# Tuning a nanobody against archaeal ribosomal protein L14e

A small alanine on a helix lies at the heart of this site, where side chains from the nanobody's CDR2 and CDR3 loops converge. Around it are acidic and hydrophobic helix residues and a neighbouring strand. The target is the archaeal 50S ribosomal protein L14e.

Target sequence: MFKPGLICRKTAGQEKGRVCIVLDVKDNLATIDGYVRKRKCNIGHLEPLASVELPNGASHEDILVLLEASGFKNGGIDKKKKAMKERWKKKSKAR

Starting nanobody: QVQLQESGGGLVQPGGSLRLSCAASGFTSSPIAMGWFRQAPGKEREFVAASIRRYGSTNYADSVKGRFTISTDNAKNTVYLQMNSLNSGDTAVYYCAALTPVGYRGGGPYLYDYWGQGTQVTVSS

All structures and binding effects here come from computational prediction, and none is measured. Numbering runs sequentially along each chain and follows no antibody scheme. Each trial makes substitutions in the reference, the best binder so far, and they carry forward only if the variant scores above it.

## Trial 1

What does N59Y/L111R, spanning CDR2 and CDR3, do to the starting design?

Prediction: It scores far below the reference. Binder N59 originally rests against target V52 and hydrogen-bonds to target S70, while L111 only grazes target E68. The variant cannot be placed reliably. Tyrosine may be too bulky between strand and helix, but the new arginine could also be responsible.

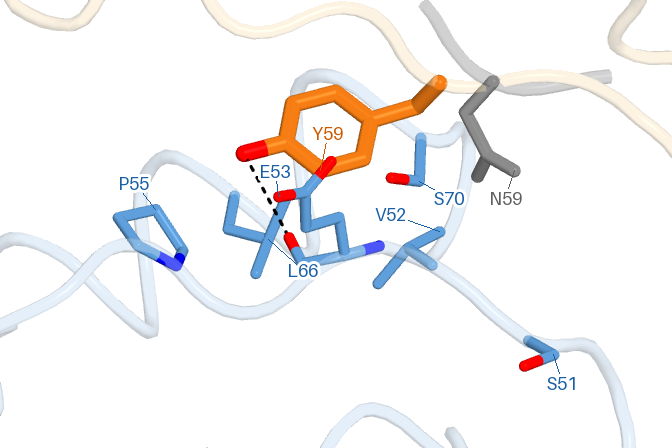
N59Y near target S51, V52 and S70, with the old side chain gray, the new one orange and target residues blue. In every panel, a dashed line is a polar contact in that particular model; some don't hold up in repeat predictions, and the text doesn't count them.

## Trial 2

How does replacing three loop tyrosines through Y55G/Y104L/Y110F fare?

Prediction: It comes out behind. In the reference, binder Y55 lies against target P55, D62, V65 and L66, binder Y110 engages target E61 and V65, and Y104 has no lasting contact. Glycine removes an entire well-packed side chain, a plausible cost, though the variant's uncertain pose leaves the cause open.

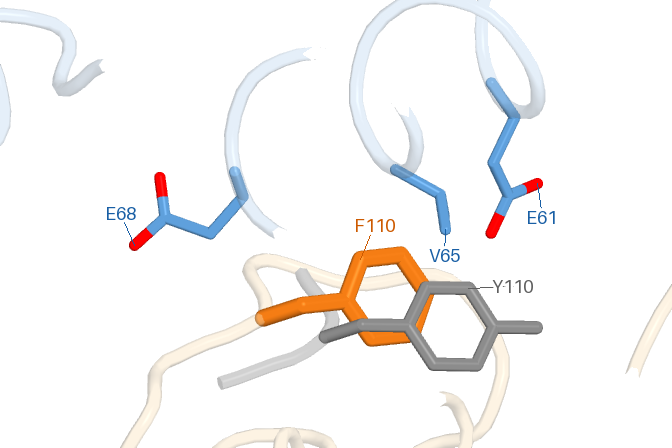
Y110F beside target E61, V65 and E68.

## Trial 3

Does D113N, exchanging an acid for an amide in CDR3, matter?

Prediction: Predicted affinity increases, and D113N enters the reference. Neither side chain touches the target consistently, so contacts do not explain the gain. Removing a negative charge might ease the approach to an acidic surface.

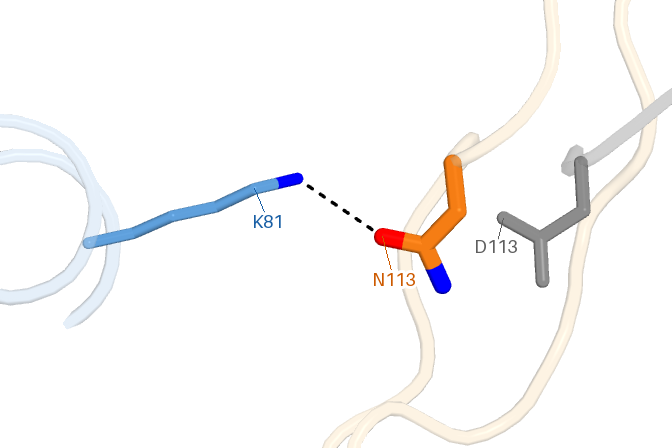
D113N with target K81.

## Trial 4

What happens when A50I enlarges a CDR2 side chain?

Prediction: It is predicted to weaken binding sharply. Binder A50 just brushes target A69, and the isoleucine variant has no dependable pose. Because binder I52, L99 and Y112 already gather around that alanine, there is probably little room for a branched side chain.

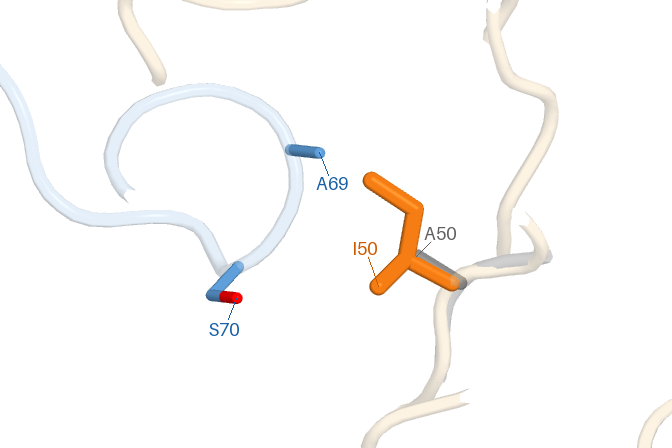
A50I near target A69 and S70, with the designs superimposed.

## Trial 5

What follows from adding a charge to CDR3 with V102E?

Prediction: The variant falls far behind. Binder V102 has no persistent partner, and the glutamate variant is not placed with confidence, so no particular contact accounts for the drop. Repulsion from the acidic site or a changed loop shape is possible.

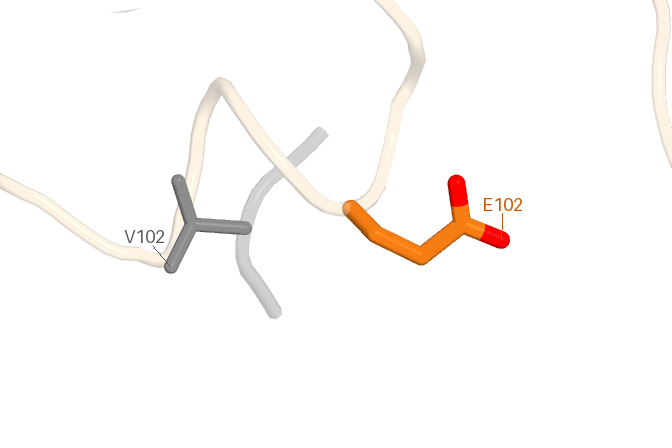
V102E with the designs superimposed and no target residue close enough to draw.

## Trial 6

How does I32L, which moves a side-chain branch in CDR1, compare?

Prediction: It is inferior by the score. Leucine packs against target V65, which isoleucine only skims, and binder R54 and Y110 gain contacts with target D62 and E68, respectively. However, binder Y55 loses its packing on target V65 and L66, which may be worth more than those gains.

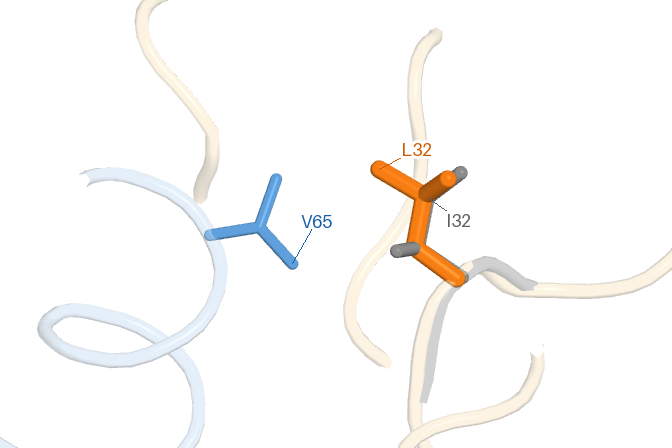
I32L beside target V65, with the designs superimposed.

## Trial 7

What is the combined effect of R54K/V102E/Y110I?

Prediction: Predicted affinity decreases. The salt bridge from binder position 54 moves from target E61 to D62, while E102 finds no steady partner. Binder I110 gives up tyrosine's hydrogen bond to target E61 and lies along target L64, V65 and E68. Binder Y55 also loses target V65, and N59 loses its bond to target S70. No single substitution can be blamed.

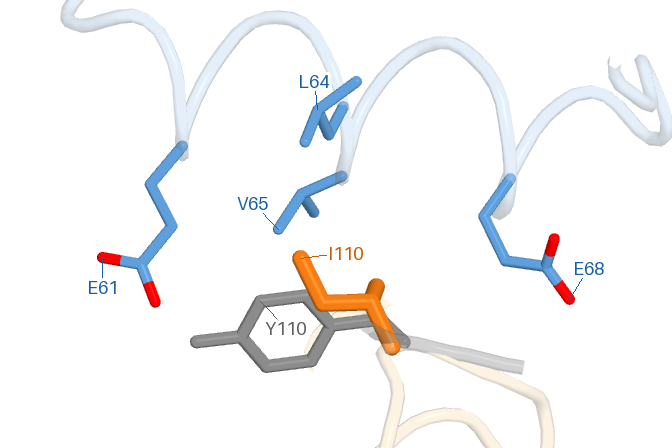
Y110I among target E61, L64, V65 and E68.

## Trial 8

What if N59V makes this CDR2 position nonpolar?

Prediction: It scores about level with the reference, which stays unchanged. Valine packs against target S70, replacing asparagine's hydrogen bond there and its contact with target V52. The pose shifts, and binder R54 loses its salt bridge to target E61. These polar contacts appear dispensable in this setting.

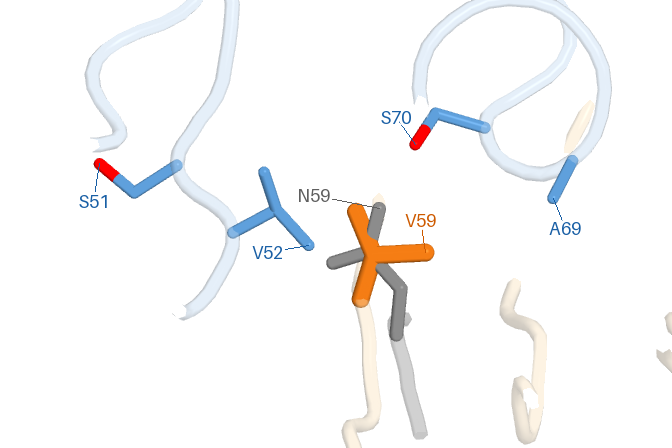
N59V among target S51, V52, A69 and S70.

## Trial 9

How does rewriting a stretch of CDR3 with L111S/Y112F/N113D turn out?

Prediction: It scores below the reference. Binder F112 packs against target E68 and A69 but lacks tyrosine's hydrogen bond to the A69 backbone, and S111 remains peripheral. The pose moves, and binder Y110 stops packing on target E61. The missing hydroxyl and the reversal of trial 3 are both plausible costs.

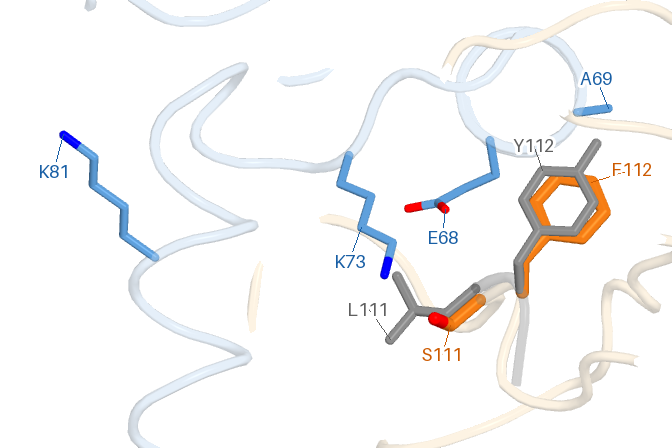
Y112F and L111S near target E68, A69, K73 and K81.

## Trial 10

What does S57D do in CDR2?

Prediction: Predicted affinity decreases steeply. Binder S57 sits at the fringe of target E53, and the aspartate variant has no trustworthy pose. Placing one carboxylate beside another probably causes repulsion.

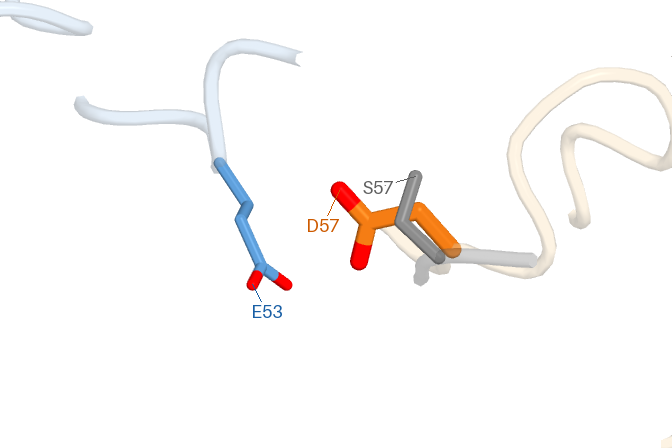
S57D beside target E53.

## Trial 11

Where does S57T/N59V/Y104L stand against the reference?

Prediction: It comes out ahead, and all three substitutions are kept. Binder T57, like serine, only brushes target E53, and position 104 still lacks a steady contact. Binder V59 packs against target V52 and S70 without asparagine's hydrogen bond, and R54 loses its bridge to target E61. Since N59V alone is neutral, the gain presumably involves the other substitutions, though the contacts do not show how.

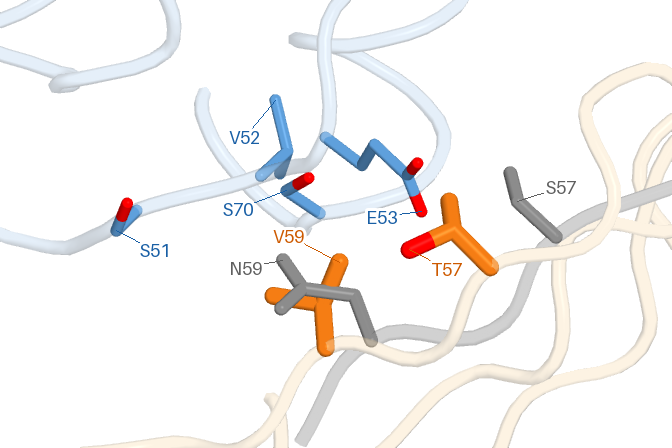
N59V and S57T with target S51, V52, E53 and S70.

## Trial 12

What does Y110I do when made alone?

Prediction: It is predicted to strengthen binding and joins the reference. Isoleucine gives up tyrosine's hold on target E61 and only grazes target V65 and E68, but the nanobody shifts. Binder T57 now hydrogen-bonds to the backbone of target E53, binder E44 forms a salt bridge with target K73, and binder F47 trades target G71 for F72. Binder V59 leaves target S70. The benefit seems to come from repositioning, which a smaller side chain may permit.

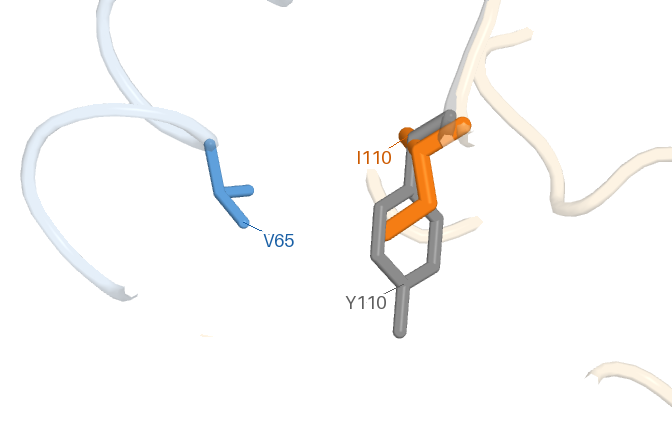
Y110I beside target V65, with the designs superimposed.

## Trial 13

How does Y55I, from aromatic to aliphatic in CDR2, fare?

Prediction: It is far inferior by the score. Isoleucine still touches target P55, D62 and L66 but loses target V65 and the hydrogen bond to target D62. Binder R54 gains salt bridges to target E61 and D62, yet framework contacts disappear, including a backbone bond from binder Y60 to target S51. Tyrosine probably suits this patch because it offers both a broad nonpolar face and a hydrogen-bonding group.

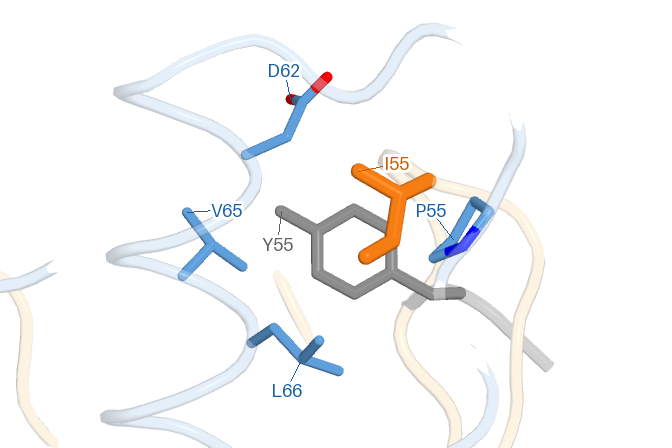
Y55I among target P55, D62, V65 and L66.

## Trial 14

What comes of the CDR3 pair L104I/I110H?

Prediction: It scores above the reference and replaces it. Where isoleucine made only glancing contact, binder H110 packs against target E68 and hydrogen-bonds to it through both side chain and backbone. Position 104 loses a faint touch on target S92, and binder E44, V102 and P109 lose target K73, W88 and M84, respectively. Histidine's new bonds may outweigh these losses, but its effect is not isolated.

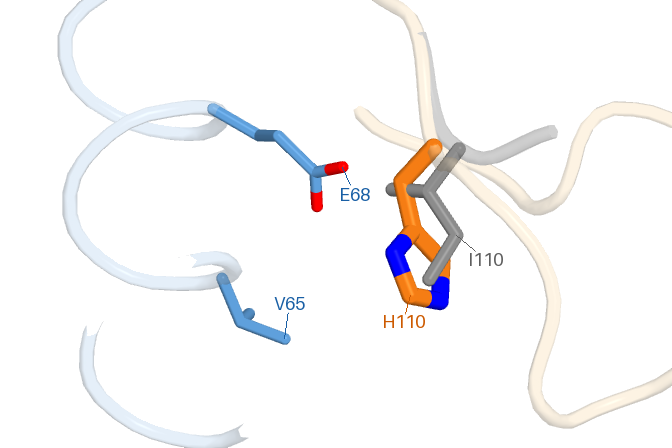
I110H near target V65 and E68, with the designs superimposed.

## Trial 15

What happens with V59N/H110V, which restores the original asparagine?

Prediction: It comes out far behind. Binder N59 keeps target V52 and regains the bond to target S70, while V110 exchanges the bonds to target E68 for packing on V65. Binder T57, Y60 and D62 lose their hydrogen bonds to the target backbone at E53, S51 and L49, although T57 gains one to the E53 side chain. Disturbed pairing along the strand is a likely cost, and either substitution could cause it.

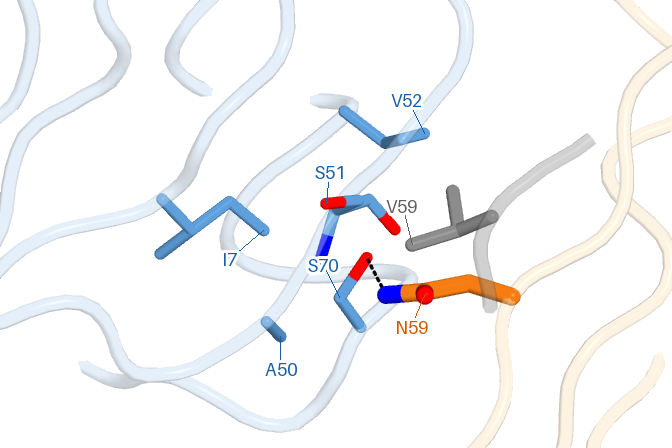
V59N among target I7, A50, S51, V52 and S70.

## Trial 16

How does V59S/H110L, at the same two positions, compare?

Prediction: It is superior by the score and becomes the reference. Binder S59 keeps the packing on target V52 and adds hydrogen bonds to target S70 and the S51 backbone. Binder L110 leaves target E68 for V65, and binder T58 gains a backbone pairing with target E53. Serine may be small enough to link strand and helix without crowding them, though leucine could share the credit.

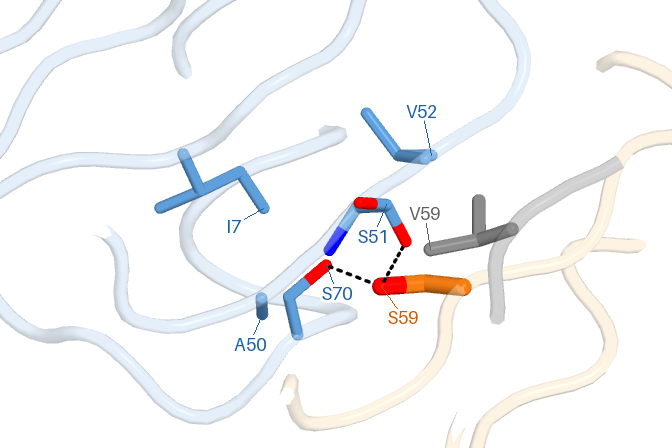
V59S among target I7, A50, S51, V52 and S70.

## Trial 17

What is the effect of S59G/L99I/L110I?

Prediction: It is predicted to weaken binding greatly. Glycine loses serine's hydrogen bonds and scarcely reaches target S51 and V52. Binder I99 keeps target A69 but loses E68, and I110 moves from target V65 to E68. Emptying the space between strand and helix may matter, as may the altered helix packing.

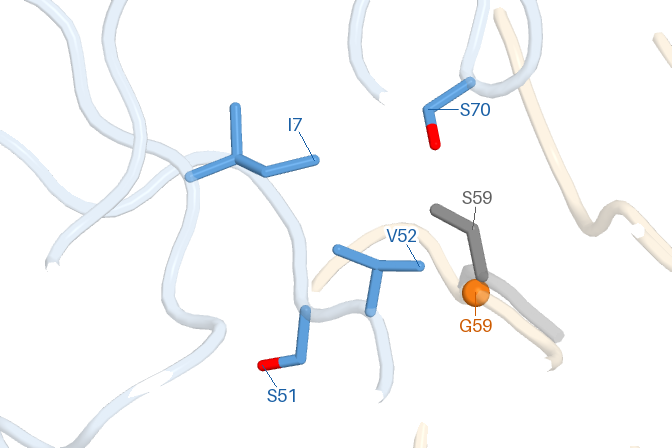
S59G with target I7, S51, V52 and S70.

## Trial 18

How does CDR2 respond to Y55D/T57Q/S59T?

Prediction: The variant scores far below the reference. Its placement is unreliable, so only the old contacts offer clues: binder Y55 spans target P55 and the helix, T57 rests on target E53, and S59 links target S51 and S70. Swapping the ring for an acid near target D62 looks unfavorable, but the other substitutions may contribute.

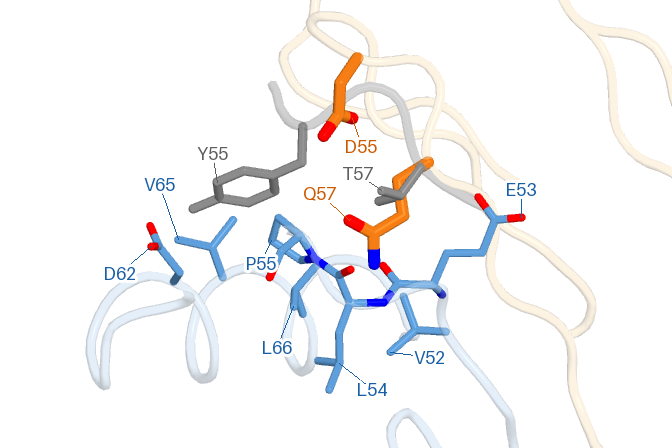
Y55D and T57Q near target E53, P55, D62, V65 and L66, with the designs superimposed.

## Trial 19

What does the CDR2 pair R54T/T58I change?

Prediction: Predicted affinity decreases. Binder position 54 loses a marginal contact with target V65, along with its positive charge. Binder I58 only skims target S51 to E53 and lacks threonine's backbone pairing with E53, while binder L99 loses target E68. Looser strand pairing and poorer charge complementarity are both possible explanations.

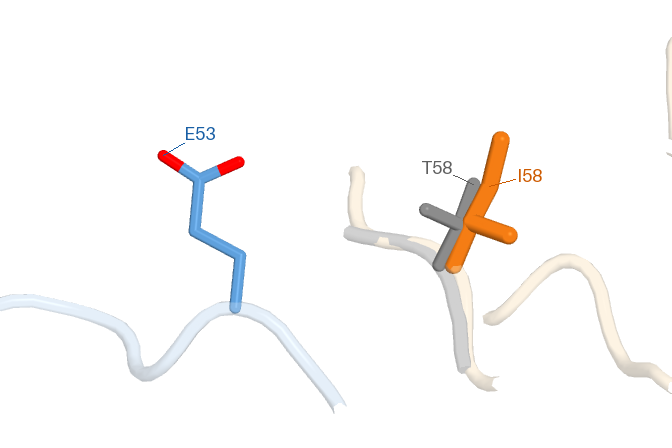
T58I beside target E53.

## The resulting design

The best design is that of trial 16. It carries S57T/N59S/Y104I/Y110L/D113N, scores far above the start and has a confidently predicted interface.

Final sequence: QVQLQESGGGLVQPGGSLRLSCAASGFTSSPIAMGWFRQAPGKEREFVAASIRRYGTTSYADSVKGRFTISTDNAKNTVYLQMNSLNSGDTAVYYCAALTPVGIRGGGPLLYNYWGQGTQVTVSS

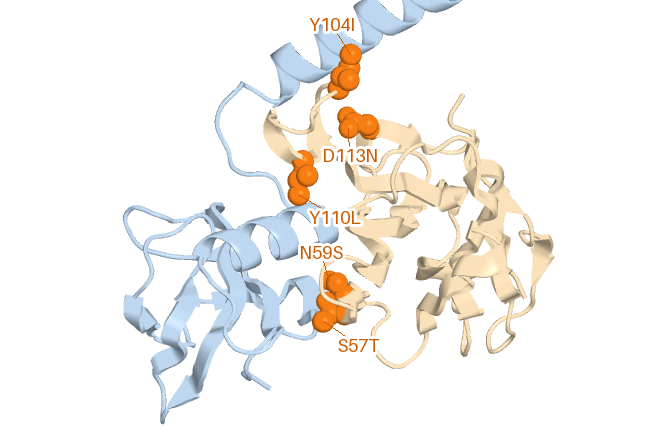
The final complex, with the target pale blue, the binder pale orange and side chains that differ from the start as orange spheres.

## What this target wants from a binder

On the helix side, the predictions favor tyrosine at binder position 55, covering target P55, V65 and L66 and hydrogen-bonding to target D62. Binder I52, L99 and Y112 surround target A69, with Y112 bonding to its backbone, and framework F37 and F47 cover target G71. At binder position 110, isoleucine, histidine and leucine each appear in a higher-scoring design, so the choice there seems to depend on context.

Along the strand, the predictions favor backbone pairing of binder T58, Y60 and D62 with target E53, S51 and L49. The best-scoring arrangement has a neutral threonine at binder position 57 and a small, polar serine at 59 that reaches both target S51 and S70.

The predictions disfavor acids at binder positions 57, 102 and 113, a bulky isoleucine at 50, and loss of the tyrosine at 55. Extra salt bridges do not ensure higher predicted affinity, and the variants that gain them while disturbing the packing at position 55 come out behind.